# Designing an antibody against CutA1

This site on CutA1, a divalent ion tolerance protein, poses a problem of mixed chemistry. Its helices and loops set acidic and basic side chains among hydrophobic ones, and a binder must repay the cost of stripping water from any charge it covers.

Target: MNDECDGKGGAVVILSTAPASEAGDLARYLVERHLAACVNVIPVQSFYRWEGTVHHEPEELLIIKTTADLTEQITVAICSHHSYQVPEVIALPIIGGSVPYLDWVREMTGEPPV

Starting antibody Fv: VH: QVQLQESGPGLVKPSETLSLTCTVSGFIVSHHDWHWVRQAPGKGLEWLGVITIARRTAYNTPFTSRLTISVDTSKNQFSLKLSSVTAADTAVYYCARLGLLVLDHWGQGTLVTVSS VL: EIVLTQSPDFQSVTPKEKVTITCRASQSVEYLLHWYQQKPDQSPKLLIKHATTLASGIPSRFSGSGSGTDFTLTINSLEAEDAATYYCQQSLTILLTFGQGTKLEIK

Predicted starting complex, target first:
């Protein structure tokens, strides 16, 4: 039985990278606005090709736990505040997990408590 | 290049509705959180409220029954309406953008006088 | 409501002096405390963000310190142009609040 029309959609993880100077503020913004239930911030080393050259730089990876219905709003929020020309924002479905945690993700997203 | 500009009537009668518009250049209004802050003559800054990227509003407690903040994406504007005004609502009104958890861009401010 | 209390309300100081303005929060705001400068008949201007980070274009004589509930704005070697009212403001929650302001006059 597929219940994809229950308003919020399934839980998703959104991955995004940012400079260390921005990642914490983006994370707090998303949680405070109830766009995400939780954001983990992890230092990473990034390797990518841009304008013909391979680049290497330290960044921070945001692991954003939220609901599918908020993906577009989160993408806009990140892209509007990001210093990068082409910010990395990708969404992945959560295909399972502990029920209390996933219930909490749905509870913490969407309408603010106050 | 980046500008926030308040506009609206400078004089409002008591019991009427104060209505202001902030015209935004250099940002897309639907992509940010937008705030109103006011300052009564000789007084400090008073936060009024916000409209978020998701179109949710939050208002300072004394204003919850009188304040409405809204967005007009077609004009790239956001607005404030404050109903049932009194002389205590005489102030300079500022619009502002929330950057990364800080109000980093402000309008020039517009004085609104409430007088009978 | 998170209340921010500044000290002093008013201070008259001599150019080239060091000035310290404090802001105390009624509960922890972590690092989410910002300082604004407002000169007469002007809009507030961001001075210090996130307790300690100088905003773009702000002279290095300004600095911020503190976290949690107790914060300080320091101005080393004041200049005449620093005569203004200074406000702290918290953004821990969506409901923002400002301190009552500190008016600084230079004599």
């Amino acid at each position: 039985m597929n219940d994809e029309c229950d308003g919020k959609g399934g839980a998703v993880v959104i991955l995004s990278t940012a400079p260390a100077s921005e990642a914490g503020d983006l994370a707090r913004y998303l949680v405070e606005r109830h766009l995400a239930a939780c954001v983990n911030v992890i230092p990473v080393q990034s390797f990518y090709r841009w304008e013909g050259t391979v680049h290497h730089e330290p960044e921070e990876l945001l692991i954003i736990k939220t609901t599918a219905d908020l993906t577009e709003q989160i993408t806009v929020a990140i892209c509007s505040h990001h210093s990068y020309q082409v910010p990395e924002v990708i969404a992945l479905p959560i295909i399972g997990g502990s029920v209390p945690y996933l219930d909490w993700v749905r509870e913490m997203t969407g309408e603010p408590p106050v | 290049q980046v500008q926030l500009q308040e506009s609206g009537p400078g004089l409002v009668k008591p019991s009427e509705t104060l209505s202001l518009t902030c015209t935004v250049s250099g940002f897309i209004v639907s992509h940010h959180d937008w705030h109103w802050v006011r300052q009564a003559p000789g007084k400090g800054l008073e936060w009024l409220g916000v409209i978020t990227i998701a179109r949710r509003t939050a208002y300072n407690t004394p204003f919850t029954s009188r304040l409405t903040i809204s967005v007009d994406t077609s004009k790239n504007q956001f607005s404030l309406k404050l109903s049932s005004v009194t002389a205590a609502d005489t102030a300079v009104y500022y619009c502002a953008r929330l950057g990364l958890l800080v109000l980093d861009h402000w309008g020039q401010g517009t004085l609104v006088t409430v007088s009978s | 409501e998170i209340v921010l209390t500044q000290s002093p309300d008013f201070q008259s100081v001599t150019p080239k002096e060091k000035v310290t303005i404090t802001c105390r929060a009624s509960q922890s705001v972590e690092y989410l405390l910002h300082w604004y400068q407002q000169k007469p008949d002007q809009s507030p201007k961001l001075l210090i963000k996130h307790a300690t980070t100088l905003a773009s274009g702000i002279p290095s004589r300004f600095s911020g310190s503190g976290s949690g509930t107790d914060f300080t704005l320091t101005i080393n070697s004041l200049e005449a142009e620093d005569a203004a009212t200074y406000y702290c403001q918290q953004s821990l929650t969506i409901l923002l609040t400002f301190g009552q302001g500190t008016k600084l006059e230079i004599k």

All structures and binding outcomes here are computed, and none has been tested experimentally. Numbering is sequential along each chain. Antibody residues are labelled heavy or light, and unlabelled residues are the target's. Each round alters the incumbent, the best design so far.

## Round 1

Heavy L101 lies against D25, R28 and Y29, and light L32 against R28. Would heavy L101->Y with light L32->F raise or lower binding?

Prediction: Lower it, most likely. No reliable pose emerges; two aromatic rings may crowd this helix face.

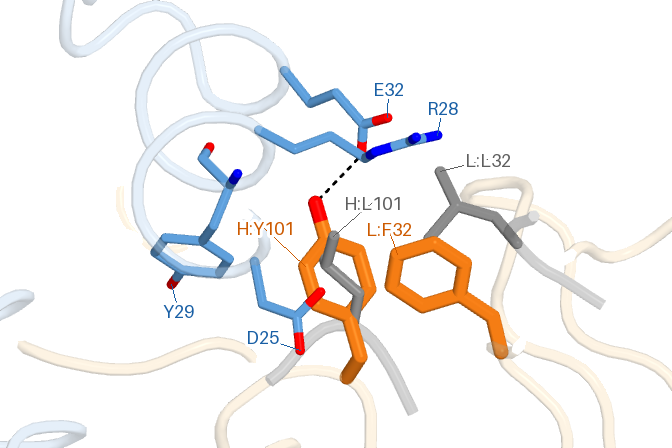
Heavy L101->Y and light L32->F near D25, R28 and Y29, with old side chains gray, new ones orange and target residues blue. Each close-up shows one of several predicted models, with close polar atoms joined by dashes; the discussion ignores those that don't recur across predictions.

## Round 2

Light Y31 hydrogen-bonds to D25, while light L92 grazes R28 and E32. What is the verdict on light Y31->F with light L92->R?

Prediction: Strongly detrimental. The pose is uncertain, but phenylalanine lacks the bonding hydroxyl, and arginine may repel R28.

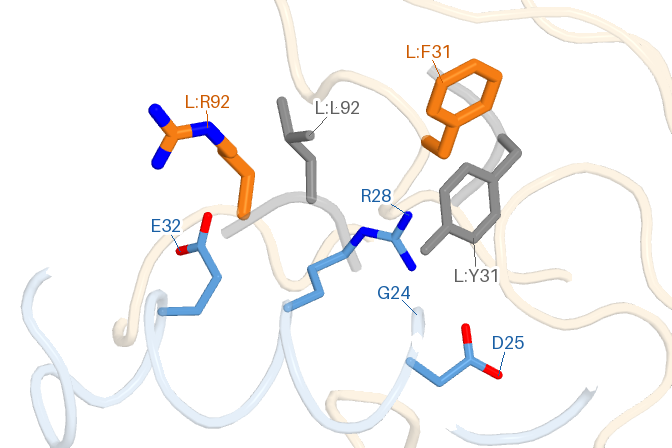
Light Y31->F and light L92->R near D25, R28 and E32.

## Round 3

Heavy L100 nestles among E22, D25, L26 and H81; light E30 salt-bridges R28. Do heavy L100->D and light E30->D help or hurt?

Prediction: They hurt badly. No dependable pose results. Aspartate plausibly suffers beside E22 and D25, and the shorter light-chain acid may miss R28.

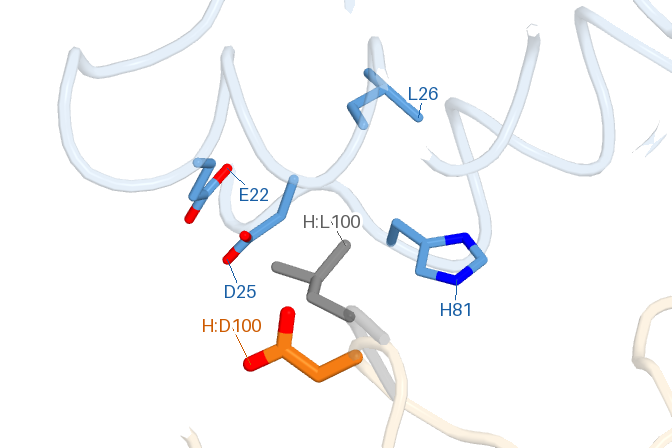
Heavy L100->D among E22, D25, L26 and H81.

## Round 4

Light L92 brushes R28 and E32, and the light I94 backbone hydrogen-bonds to E32. Do light L92->D and light I94->E improve affinity?

Prediction: No, it is far poorer. Without a trustworthy pose, repulsion from E32 is only a guess.

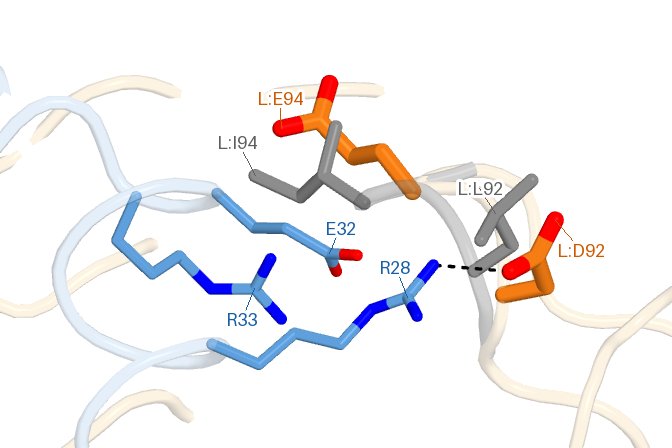
Light L92->D and light I94->E near R28, E32 and R33.

## Round 5

Heavy H32 touches S80; heavy R56 bonds to the G110 backbone and rests on E111 and P112. How do heavy H32->K and heavy R56->N affect engagement?

Prediction: Probably no change, so the starting design stays. Lysine bonds to the S80 backbone, perhaps offsetting asparagine's faint contact with the loop.

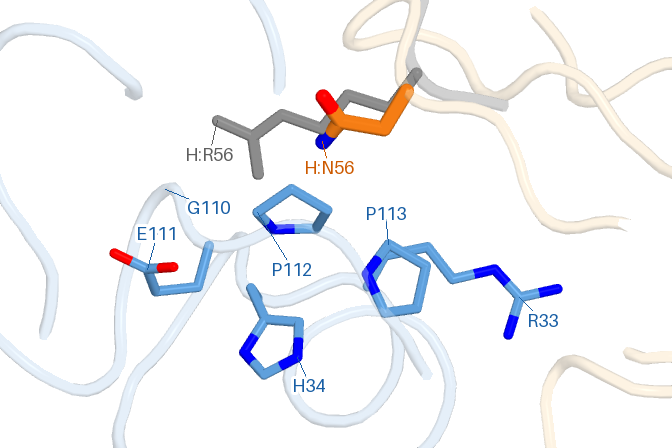
Heavy R56->N near G110, E111 and P112.

## Round 6

Heavy D33 bonds to Y29 and salt-bridges R33, light L32 touches R28, and the light I94 backbone bonds to E32. Do heavy D33->E, light L32->Y and light I94->M compromise binding?

Prediction: No, they strengthen it, and all three carry forward. Glutamate keeps both bonds and, like methionine, lies against R33. Tyrosine retains R28 and adds a hydrogen bond to D25, a plausible contributor, though no change is isolated.

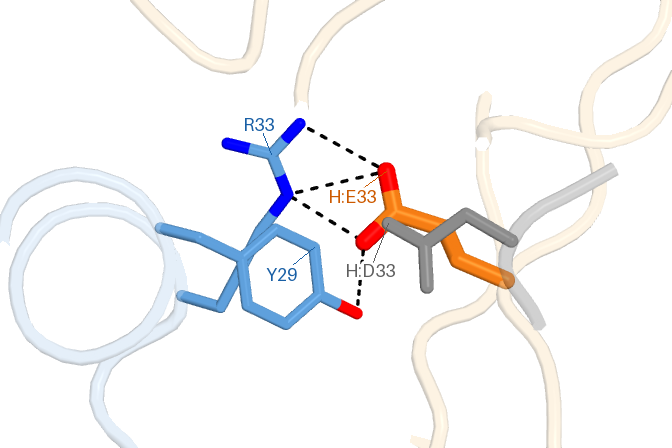
Heavy D33->E beside Y29 and R33.

## Round 7

Heavy H32 now skims S80 and heavy T52 skims R33; light Y32 engages D25 and R28. Would heavy H32->Q, heavy T52->D and light Y32->L raise or lower binding?

Prediction: Lower it, most likely. Glutamine bonds to S80, aspartate finds no lasting partner, and leucine gives up the D25 bond, possibly the main cost.

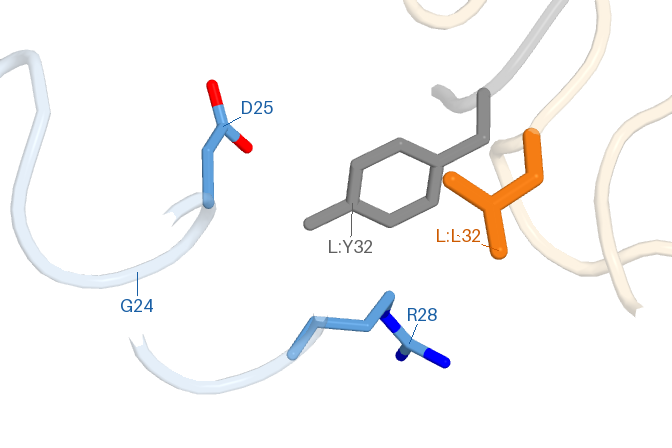
Light Y32->L beside D25 and R28.

## Round 8

Heavy E33 holds Y29 and R33, and light Y32 holds D25 and R28. What is the verdict on heavy E33->I with light Y32->L?

Prediction: Strongly detrimental. The antibody cannot be placed reliably, probably because neither hydrocarbon side chain can replace the polar bonds.

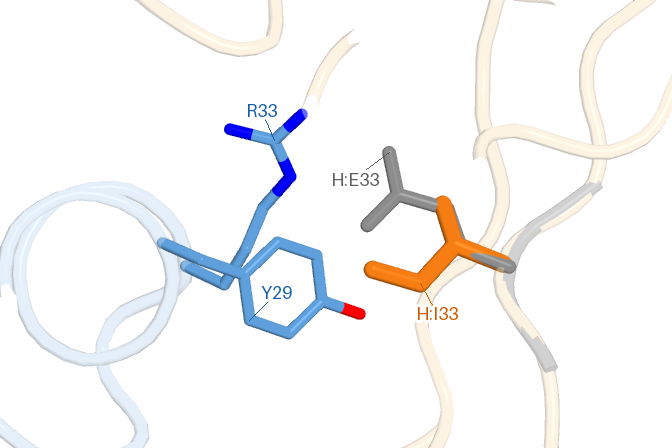
Heavy E33->I near Y29 and R33, laid onto the incumbent's pose.

## Round 9

Heavy E33 pairs with R33, heavy R56 bonds to the H34 and T109 backbones, and the light L92 backbone bonds to R28. Do heavy E33->Q, heavy R56->L and light L92->Y help or hurt?

Prediction: They hurt badly. No convincing pose appears; losing the charge opposite R33 is one possible cause.

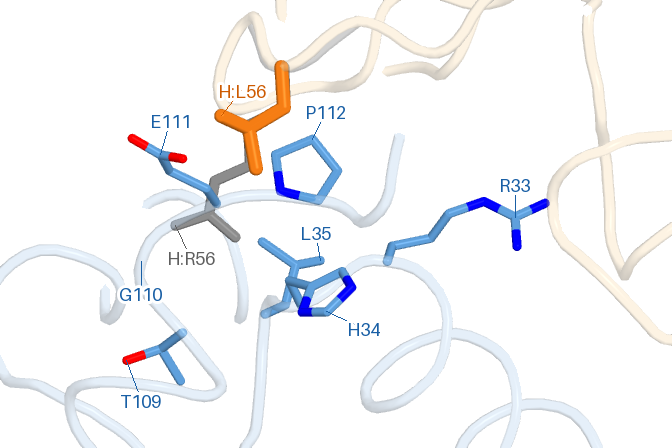
Heavy R56->L near H34 and T109, overlaid on the incumbent's pose.

## Round 10

Heavy H32 grazes S80, and light Y31 has no stable contact in the incumbent. Do heavy H32->E and light Y31->H improve affinity?

Prediction: Yes, and both are kept. Histidine hydrogen-bonds to D25, while glutamate and the unchanged heavy R97 bond to S80. Firmer anchoring on two helices may explain the gain.

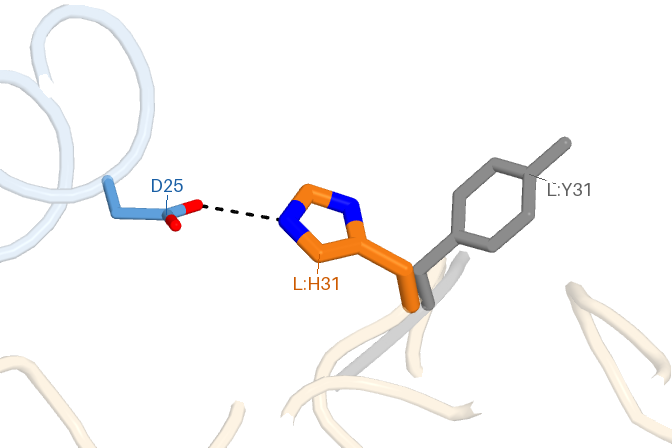
Light Y31->H beside D25.

## Round 11

Heavy T52 brushes R33, heavy A54 brushes L35 and Q73, and heavy L100 contacts E22, D25, L26 and H81. How do heavy T52->D, heavy A54->L and heavy L100->H affect engagement?

Prediction: They probably weaken it. Aspartate lacks a partner, and the new leucine reaches L35, L70 and Q73. Histidine retains only H81, a loss that may outweigh the added packing.

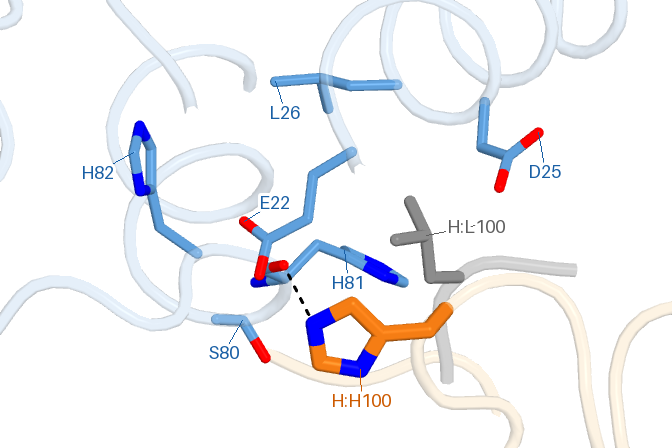
Heavy L100->H near E22, D25, L26 and H81.

## Round 12

Heavy H31 rests on V76, and heavy R55 has no consistent partner. Do heavy H31->R and heavy R55->G compromise binding?

Prediction: No, binding is about the same, and the incumbent stays. Arginine still covers V76 and glycine remains unengaged, suggesting tolerant positions.

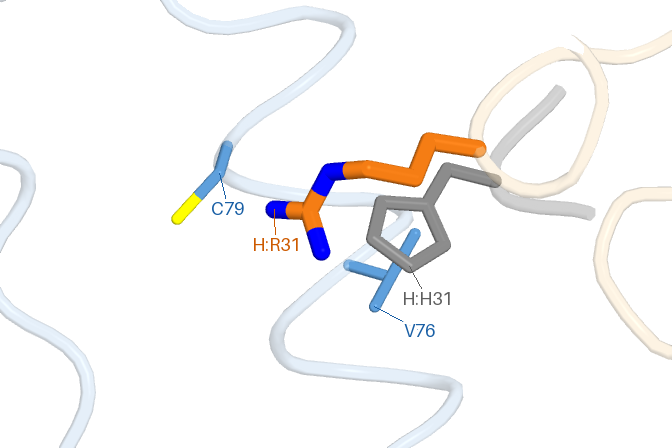
Heavy H31->R beside V76 and C79.

## Round 13

Heavy A54 scarcely reaches L35 and Q73; light M94 lies against R33. Would heavy A54->L with light M94->E raise or lower binding?

Prediction: Raise it, most likely, and both carry forward. Leucine meets H34, L35 and G110, and heavy I53 gains L35. Glutamate touches R33 without a salt bridge. Fuller burial of L35 may contribute.

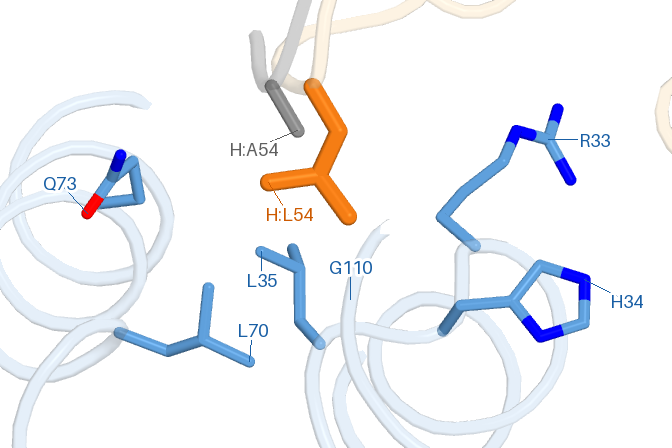
Heavy A54->L near H34, L35 and G110.

## Round 14

Heavy T52 skims R33, and light E94 rests against it. What is the verdict on heavy T52->D with light E94->Q?

Prediction: Neutral, so neither is kept. Aspartate makes no lasting contact and glutamine still meets R33, suggesting that light position 94 needs no charge.

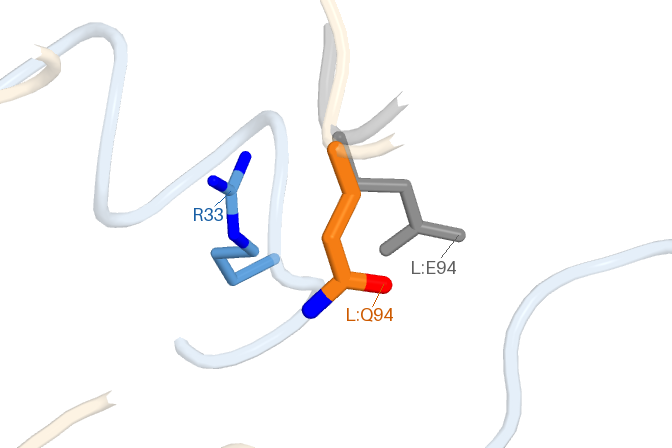
Light E94->Q beside R33.

## Round 15

Heavy R97 bonds to S80, light Y32 to D25, and the light L92 backbone to R28. Do heavy R97->N, light Y32->L and light L92->D help or hurt?

Prediction: They hurt badly. Aspartate adds a salt bridge to R28, but the other two changes forfeit their hydrogen bonds, apparently a poor trade.

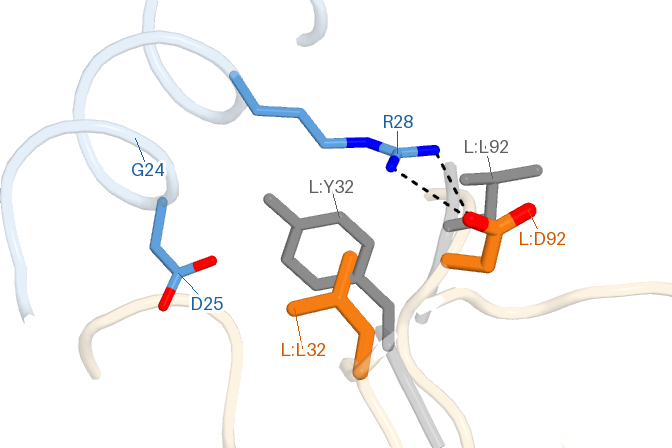
Light Y32->L and light L92->D near D25 and R28.

## Round 16

Light H31 bonds to D25, and the light L92 backbone to R28. Do light H31->N and light L92->Y improve affinity?

Prediction: No, it is far poorer. Tyrosine leans on R28, but asparagine loses D25 and several heavy-chain contacts lapse, hinting at a shifted fit.

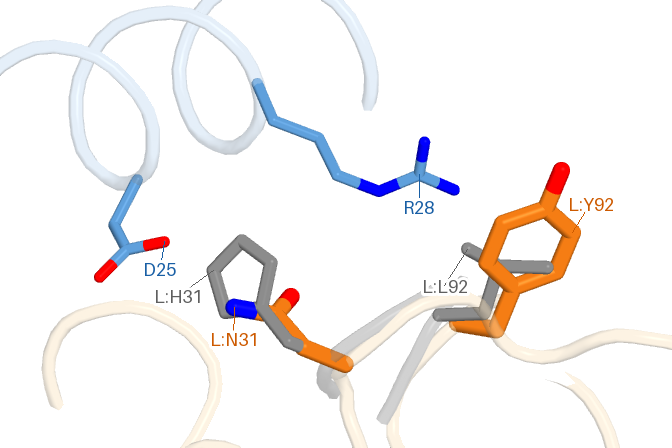
Light L92->Y and light H31->N near D25 and R28.

## Round 17

Heavy L54 covers H34, L35 and G110, the light L92 backbone holds R28, and light E94 touches R33. How do heavy L54->R, light L92->N and light E94->Y affect engagement?

Prediction: They probably weaken it. Arginine salt-bridges E111, asparagine adds an R28 bond, and tyrosine keeps R33. However, heavy R56 loses H34, G110 and P112, so the neighboring arginines may compete.

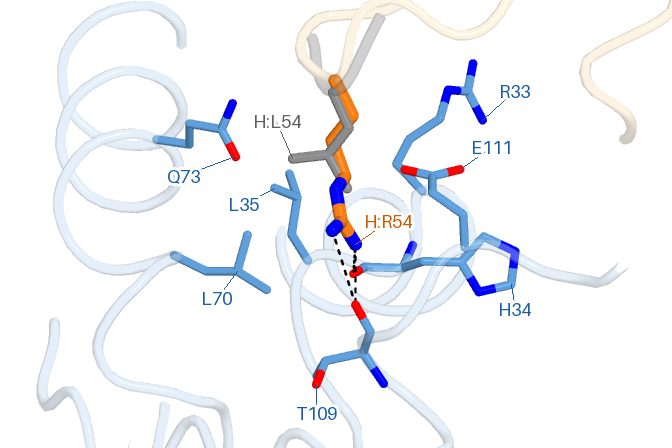
Heavy L54->R near H34, L35, T109 and E111.

## Round 18

Heavy E32 bonds to S80, heavy I53 touches L35 and A77, and heavy L100 contacts E22, D25, L26 and H81. Do heavy E32->L, heavy I53->Y and heavy L100->H compromise binding?

Prediction: Yes, severely. Leucine settles around V76 and S80, and tyrosine bonds to Y29. Yet histidine trades packing for backbone bonds, and heavy L54 loses its contacts, perhaps displaced by the tyrosine.

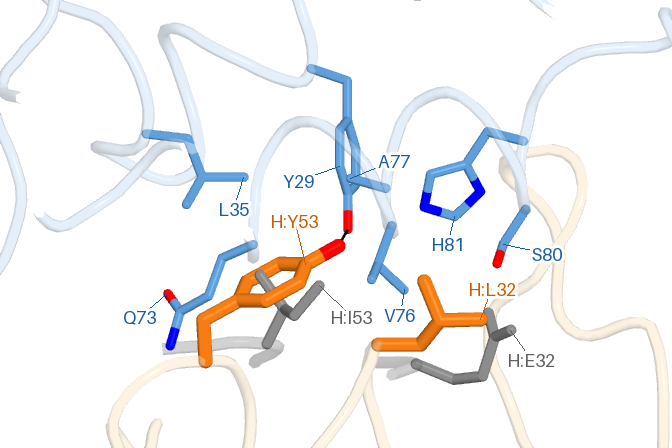
Heavy I53->Y and heavy E32->L near Y29, L35, A77 and S80.

## What does this target want?

The best design comes from round 13 and is predicted to bind far better than the start, with moderate confidence in its interface. It carries heavy H32->E, heavy D33->E, heavy A54->L, light Y31->H, light L32->Y and light I94->E.

Final design: VH: QVQLQESGPGLVKPSETLSLTCTVSGFIVSHEEWHWVRQAPGKGLEWLGVITILRRTAYNTPFTSRLTISVDTSKNQFSLKLSSVTAADTAVYYCARLGLLVLDHWGQGTLVTVSS VL: EIVLTQSPDFQSVTPKEKVTITCRASQSVEHYLHWYQQKPDQSPKLLIKHATTLASGIPSRFSGSGSGTDFTLTINSLEAEDAATYYCQQSLTELLTFGQGTKLEIK

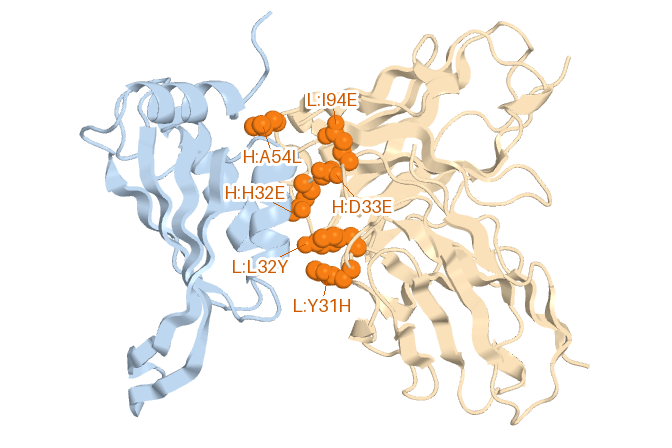
The final complex, with the target pale blue, the binder pale orange and side chains that differ from the start as orange spheres.

The predictions favor matched polar partners: acids at heavy 33 and light 30 for R33 and R28, hydrogen-bonding rings at light 31, light 32 and light 50 for D25, and heavy E32 and heavy R97 for S80. They also favor aliphatic packing, with heavy I53 and heavy L54 over L35, heavy L98 and heavy L101 on Y29, and heavy L100 against L26 and H81. Heavy 31, heavy 55 and light 94 look more permissive.

They disfavor removing the acid at heavy 33, putting polar residues at heavy 100, and giving up hydrogen bonds to D25. Every variant replacing light L92 also fares worse, even when it gains contacts. Because changes always come in groups, these preferences are inferences, but they suggest caution with any new contact that unseats its neighbors.